# Interface substitutions in a minibinder against a DUF4258 protein

## The starting design

The starting design is a helical minibinder of 85 residues that lays its third and fourth helices against a DUF4258 domain-containing protein from Alphaproteobacteria. All structures and binding outcomes here are computed, and none has been tested by experiment.

Target sequence: MKHYYDDVKGLGNVAVSRHAQARMADDGISQEVFERVLLNPIRPDIKDGMDVVWREREGLRIVILTDPTPNMGAVLVKTVYRVKPQANAVKSTR

Starting binder sequence: MSEEELRREVRKLVKRLLDIIYKERGLPPASEEEIDRVTDALLEALKAGPEDAFRAIYEGVEDVSEEEFRLIGEVAHEAYEKYRQ

In silico complex, binder last:
Amino acid sequence: MKHYYDDVKGLGNVAVSRHAQARMADDGISQEVFERVLLNPIRPDIKDGMDVVWREREGLRIVILTDPTPNMGAVLVKTVYRVKPQANAVKSTR
Amino acid sequence: MSEEELRREVRKLVKRLLDIIYKERGLPPASEEEIDRVTDALLEALKAGPEDAFRAIYEGVEDVSEEEFRLIGEVAHEAYEKYRQ
Repeated sequence: MKHYYDDVKGLGNVAVSRHAQARMADDGISQEVFERVLLNPIRPDIKDGMDVVWREREGLRIVILTDPTPNMGAVLVKTVYRVKPQANAVKSTR
Repeated sequence: MSEEELRREVRKLVKRLLDIIYKERGLPPASEEEIDRVTDALLEALKAGPEDAFRAIYEGVEDVSEEEFRLIGEVAHEAYEKYRQ
């Protein structure tokens, strides 16, 4: 499975962790779906603390470690999983 | 720093990194040939820039944990700082 991406929009270079690759295999998340979500964001990433962002699209959440201190390396996809669809939820009615 | 001294110092970083990673994975230590191959790839990548330095190490290791990823980043940064001087 491809696990390194050059110059990803909004992130720079991106590596995919061993754990994230295992989760994609376990959850039946194809490389094509993962790449569509990672490479083509349609909304701002969601911050989760100082050094983690979420990139979400098509019911997929990509959890990305963004180093709070600039370095020469890549950012890391920590994990990937399917989320409950917000588009199908009627939570906004409350 | 001379080219010979740079290579010696960078090789030390690569060896320490691969030894740590392989020990954590329960694997035998990296061979001298592998250490030299990764070192030479890293030295060439340093001429192209810091992003290439990280990638050269990453391609020699692959399949990283979060801890291993951070270690590779530290080694690439240290190697590039030595190269710049």

On binder helix 3, F54 and Y58 cover a patch formed by target H3, Y4, A15, G73 and A74, while R55 pairs with target D6. On helix 4, F69 rests on target A15, A74, V75 and L76, and E66 pairs with target K78. The loop between the helices hydrogen-bonds through its backbone to target R18, and binder P50, H77 and Y80 gather around target M72. Each trial alters, and is compared with, the best design so far, called the template.

## Trial 1: P50R and F54A

With P50R and F54A in helix 3, the design is predicted to bind far worse. No reliable pose emerges. Alanine removes the ring lying on target Y4, G73 and A74, and arginine puts a charge where proline met target M72; either could be responsible.

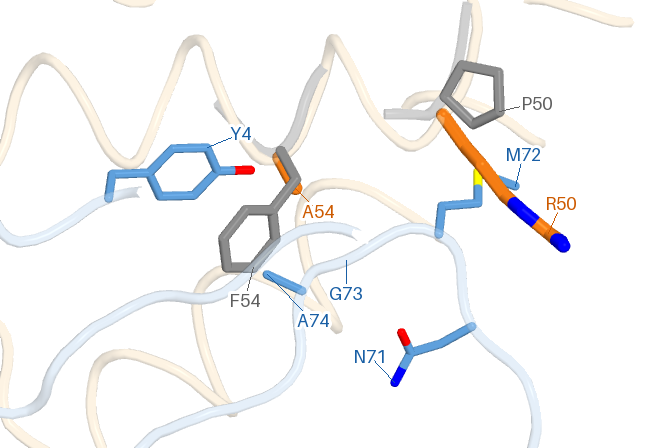
F54A and P50R are overlaid on the template pose near target Y4, M72 and A74, with old side chains gray, new ones orange and target residues blue. Each close-up shows one of several predicted models, with close polar atoms joined by dashes; the text follows the consensus of the predictions, so the two can differ.

## Trial 2: Y58F

The single substitution Y58F makes predicted binding far worse, leaving the binder's placement uncertain. Tyrosine hydrogen-bonds to target H3 and packs against target H3, Y4 and A15. Phenylalanine lacks only the hydroxyl, which suggests that this template depends on that polar group.

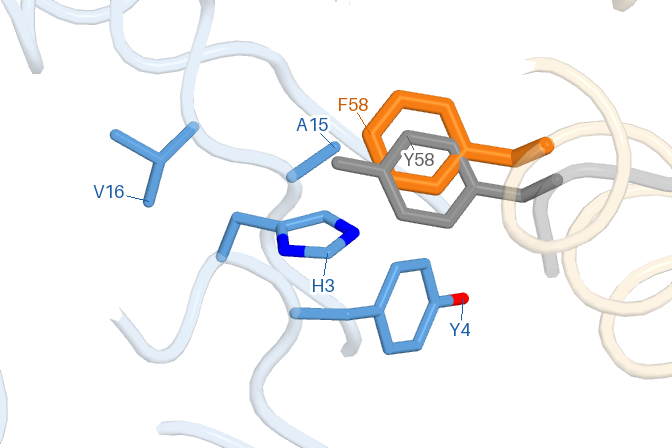
Y58F is shown beside target H3, Y4 and A15.

## Trial 3: E62N, D63E, S65T and E66D

Combining E62N, D63E, S65T and E66D gives a design predicted to bind far worse. In the template, E62 touches target H3, D63 holds target R18, S65 grazes it, and E66 reaches target K78. These mild changes may disturb loop shape or side-chain reach, but without a dependable pose the cause stays open.

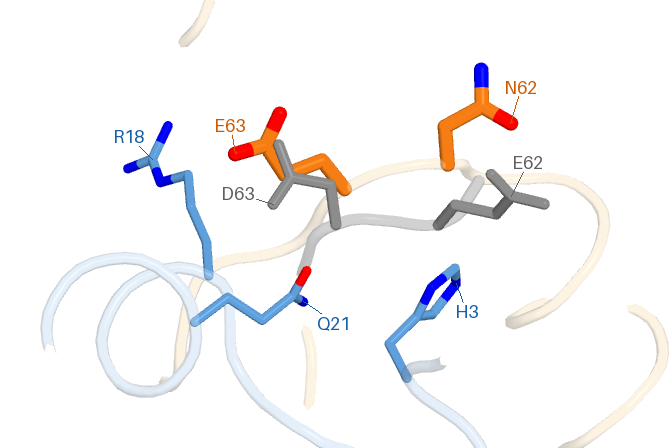
D63E and E62N appear with target H3, R18 and Q21.

## Trial 4: R55A and F69Y

R55A with F69Y is predicted to bind much worse, and no convincing complex forms. Alanine cannot keep the arginine's salt bridge to target D6 or its reach to target Y4. Tyrosine adds a hydroxyl at the nonpolar patch around target A15 and L76, where burial may be costly.

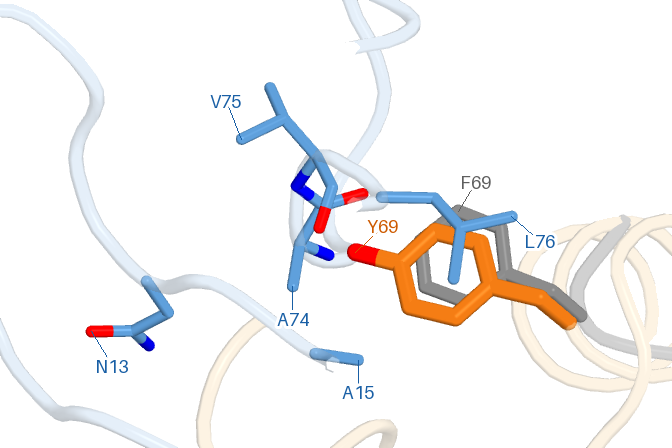
F69Y is superimposed on the template pose beside target A15, A74, V75 and L76.

## Trial 5: F54D, R55S, V64N and E68D

Predicted binding is far worse after F54D, R55S, V64N and E68D, with no settled pose. Helix 3 trades a packing ring for a carboxylate and loses its partner for target D6. The other substitutions may disturb the hold on target R18, which V64 engages through its backbone and E68 through charge.

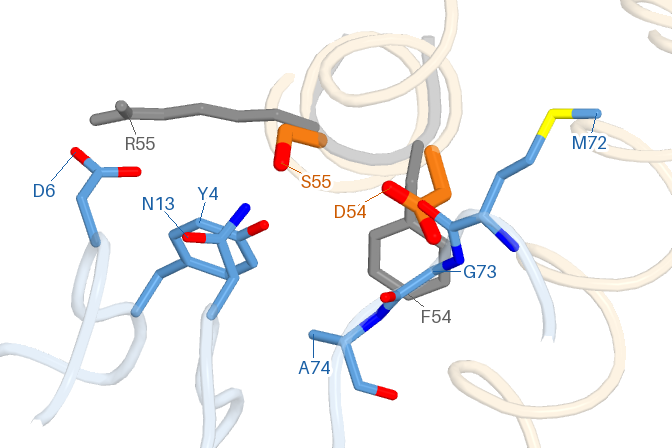
F54D and R55S are laid onto the template pose near target Y4, D6 and A74.

## Trial 6: F54M and F69Y

The variant carrying F54M and F69Y is predicted to bind far worse. It cannot be placed reliably. Both phenylalanines bordering target A74 change at once, one becoming flexible and the other more polar. F69Y is shared with trial 4, which casts suspicion on it without isolating it.

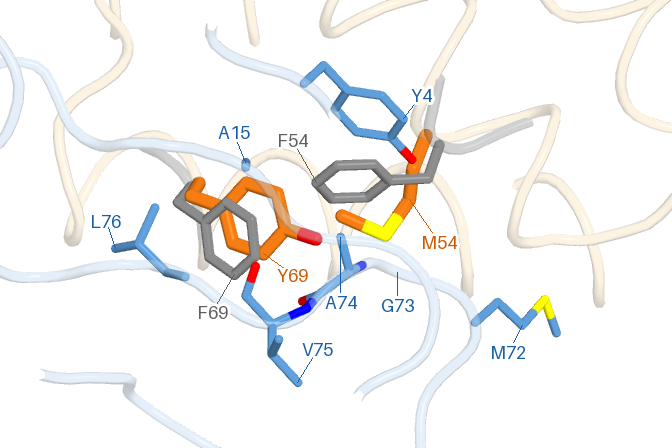
F69Y and F54M are overlaid on the template pose around target Y4, A74 and L76.

## Trial 7: V14A, E51K, F54A and E66P

Together, V14A, E51K, F54A and E66P lead to far worse predicted binding and an unresolved pose. V14 has no lasting target contact, and E51 only brushes target N13 and M72. Likelier causes are the missing F54 ring and the proline, which cannot pair with target K78, although V14A could loosen the binder's fold.

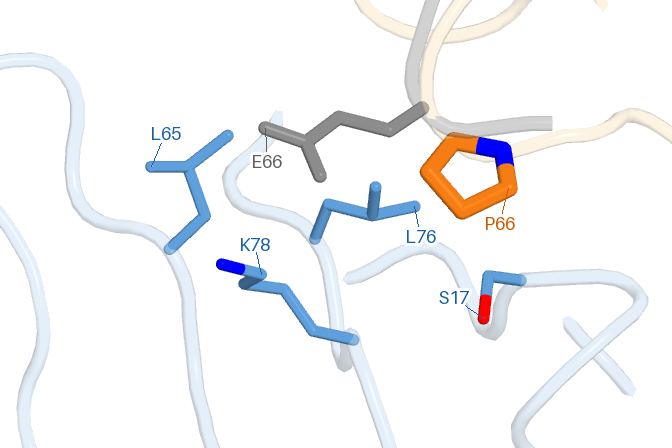
E66P is placed on the template pose beside target L65, L76 and K78.

## Trial 8: F54A, R55Q, E66D and H77R

The set F54A, R55Q, E66D and H77R is predicted to bind much worse, with no trustworthy arrangement. It removes a packing ring, neutralizes the partner of target D6, shortens the acid reaching target K78 and alters a contact with target M72. Their separate costs are unknown.

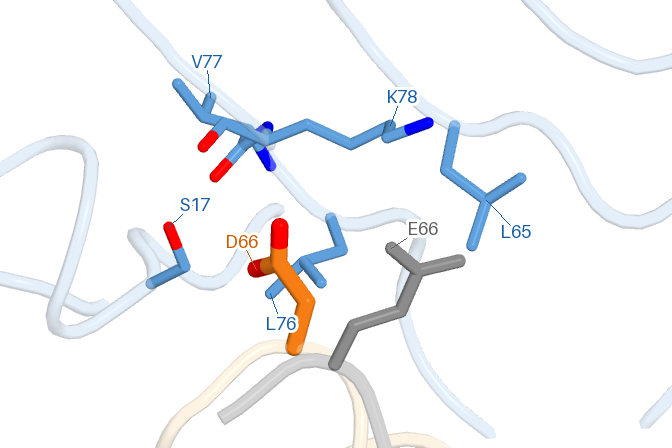
E66D is superimposed on the template pose near target L65, L76 and K78.

## Trial 9: E68Q and H77F

E68Q and H77F, both in helix 4, leave predicted binding far worse and the pose undetermined. Glutamine lacks the charge for the salt bridge to target R18. Phenylalanine might seem suited to replace histidine against target M72, but any benefit or harm is hidden in the pair.

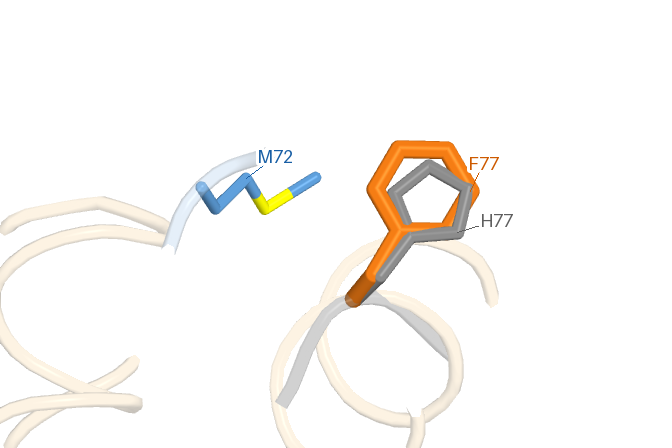
H77F is laid onto the template pose next to target M72.

## Trial 10: E51A, F54M, Y58F and S65D

With E51A, F54M, Y58F and S65D, the design is predicted to bind better, and it becomes the template. In the loop, D65 forms a salt bridge with target R18, which serine hardly reached. M54 retains target A74 and packs against target M72 in place of Y4 and G73. F58 keeps its ring contacts without the hydrogen bonds to target H3, and A51 stays peripheral. Binder E62 and D63 stop packing against target H3 and R18, respectively.

Y58F, damaging alone, is thus tolerated in this company. The new salt bridge may compensate, but no substitution is isolated here.

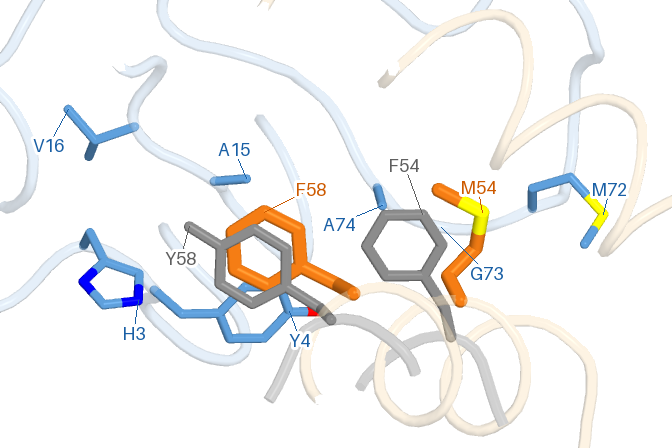
Y58F and F54M are shown against target H3, Y4, A15, M72 and A74.

## Trial 11: R25S, E66R, F69L and R70E

Introducing R25S, E66R, F69L and R70E makes predicted binding far worse, with no credible pose. The charge reversals at binder 66 and 70 could turn salt bridges with target K78 and D51 into repulsions, and leucine offers less surface to target A74, V75 and L76. Any relief from removing binder R25, a like charge near target R18, is insufficient.

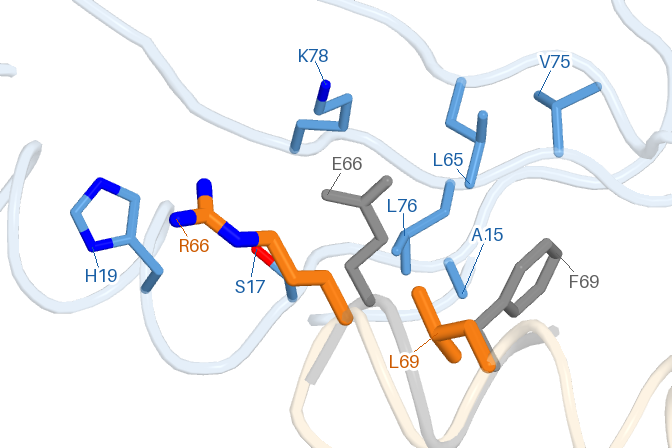
F69L and E66R are overlaid on the template pose near target V75, L76 and K78.

## Trial 12: F69M and G73S

The helix 4 pair F69M and G73S is predicted to bind far worse, and its placement is doubtful. Methionine may not reproduce the ring's fit against target A74, V75 and L76. Binder G73 skims target T69 and M72, possibly leaving little room for serine.

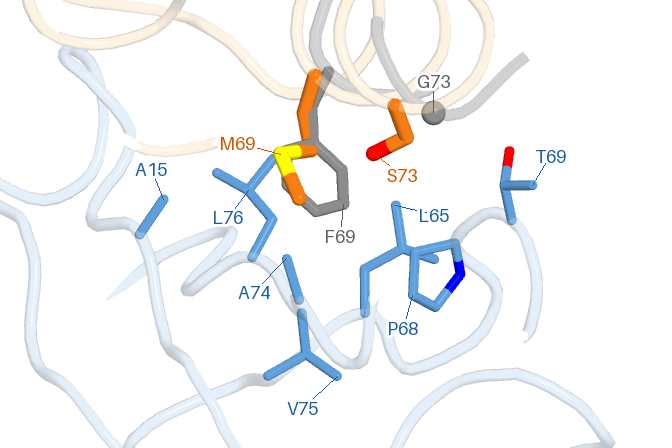
F69M and G73S appear beside target T69, A74, V75 and L76.

## Trial 13: D65L

D65L alone yields far worse predicted binding, without a reliable complex. Leucine is branched like aspartate but cannot form its salt bridge with target R18. The result suggests that this template relies on the carboxylate in its loop.

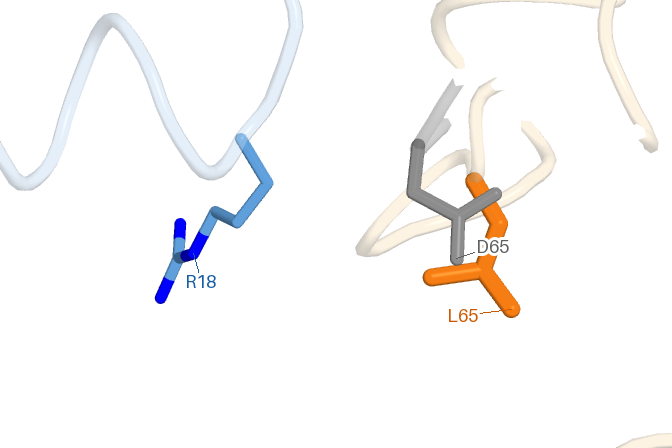
D65L is shown with target R18.

## Trial 14: H77K

The H77K variant is predicted to bind better and is carried forward. Lysine packs against target M72, as histidine did. Its flexible hydrocarbon stem may fit the methionine more comfortably, though the unchanged contact does not itself explain the gain.

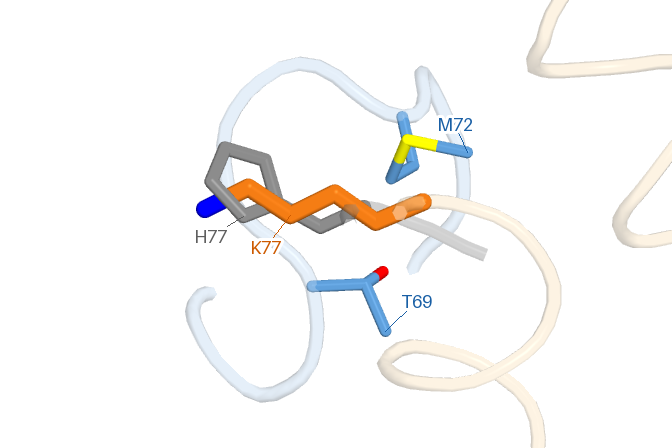
H77K is shown beside target T69 and M72.

## Trial 15: D65Y and R70K

After D65Y and R70K, the design is predicted to bind worse. Tyrosine still lies against target R18 but loses the salt bridge. R70, which in this template packs against target P68, gives way to a lysine that only grazes target P68 and T69. Binder M54 also loses target A74, so the cost may be spread across the interface.

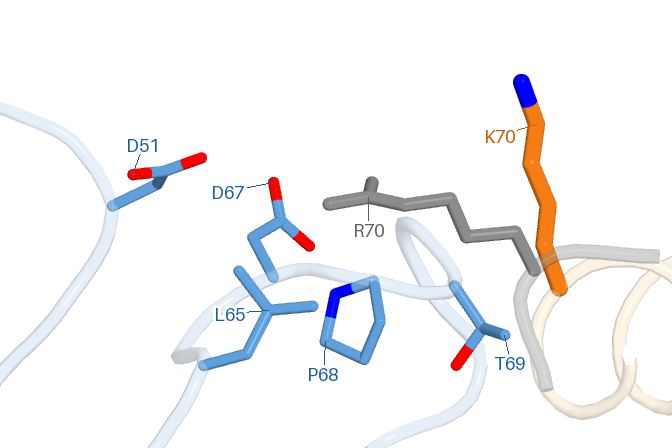
R70K appears among target D51, L65, P68 and T69.

## Trial 16: A51M and K77Y

A51M with K77Y is predicted to bind far worse, and no clear pose results. A51 lightly touches target Y4, N13, M72 and G73, while K77 rests on target M72. Bulkier residues at both positions may crowd that target loop.

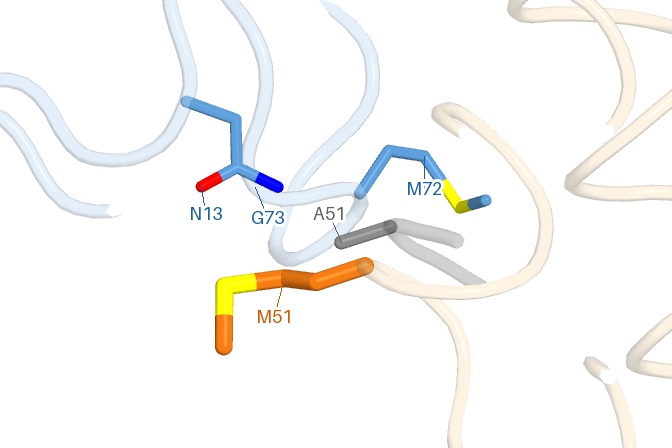
A51M is shown near target N13, M72 and G73.

## Trial 17: I21V and I57L

I21V and I57L produce a design predicted to bind far better, which becomes the template. Neither position, in helices 1 and 3 respectively, makes a persistent target contact before or after, so direct contacts offer no explanation. Altered packing within the binder may position its interface helices more favorably.

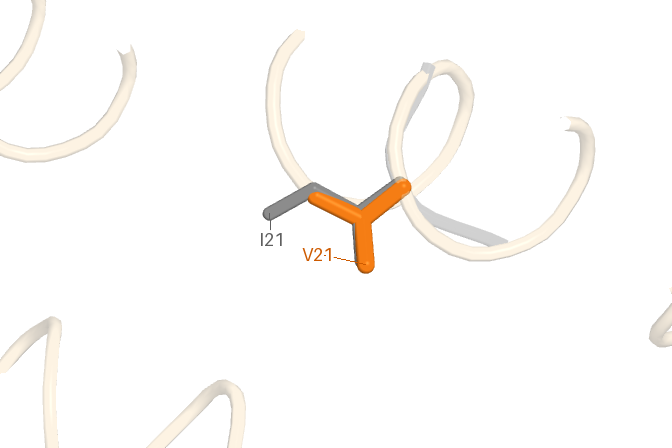
I21V is shown with no target residue close enough to be drawn.

## Trial 18: D65A and F69Y

Predicted binding becomes far worse with D65A and F69Y. Alanine scarcely reaches target R18, and the salt bridges from both binder 65 and E68 disappear. Tyrosine keeps target A15 and L76 but loses the phenylalanine's contacts with target P68, A74 and V75. Both regions deteriorate together, so neither substitution takes sole blame.

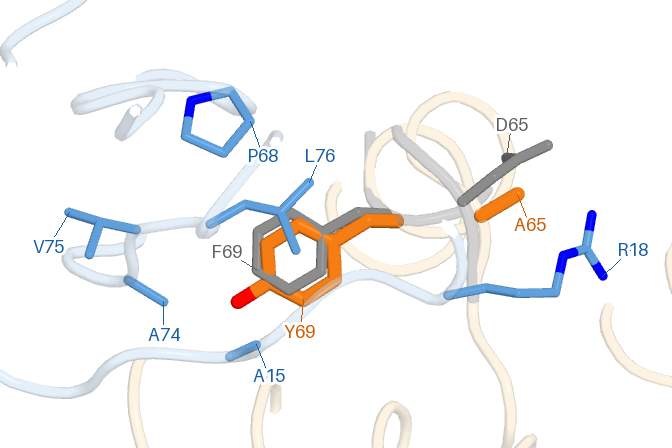
F69Y and D65A appear with target A15, R18, A74 and L76.

## Trial 19: R55E and G73A

The variant with R55E and G73A is predicted to bind far worse and has no dependable pose. Glutamate puts a like charge where arginine paired with target D6 and lay against target Y4. Alanine at binder 73 may also crowd target T69 and M72.

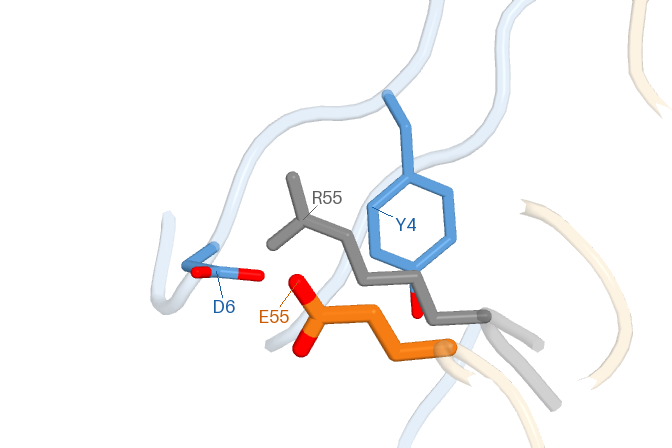
R55E is shown beside target Y4 and D6.

## The final design

The best design is that of trial 17, carrying I21V, E51A, F54M, I57L, Y58F, S65D and H77K. It is predicted to bind far better than the start, and its interface is modelled with confidence.

Final binder sequence: MSEEELRREVRKLVKRLLDIVYKERGLPPASEEEIDRVTDALLEALKAGPADAMRALFEGVEDVDEEEFRLIGEVAKEAYEKYRQ

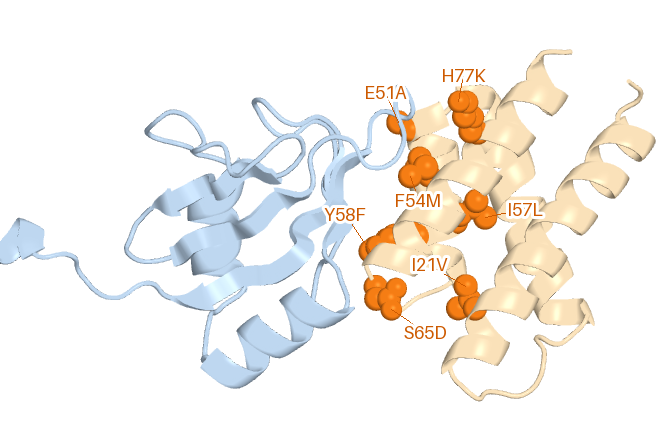
The whole final complex shows the target in pale blue and the binder in pale orange, with side chains that differ from the start as orange spheres.

## What this target wants from a binder

The predictions favor a nonpolar center edged with complementary charges. Binder F69 covers target A15, P68, A74, V75 and L76, while F58 meets target H3, Y4 and A15. Binder P50, M54 and K77 surround target M72, and lysine is preferred to histidine at 77 even as a lone change.

Target R18 is best served by the backbone of binder D63 and V64 together with acids at 65 and 68, the evidence being clearest for D65. Arginine at binder 55 complements target D6, and glutamate at 66 complements target K78. Away from the interface, the binder pair V21 and L57 is strongly favored.

The predictions discourage removing or reversing those charges, putting alanine or aspartate at binder 54, replacing F69, enlarging A51 or G73, and placing phenylalanine or tyrosine at 77. Most of these cautions come from combined substitutions and remain tentative for individual positions. Context also matters, since phenylalanine at binder 58 is disfavored in the starting design yet accepted alongside A51, M54 and D65.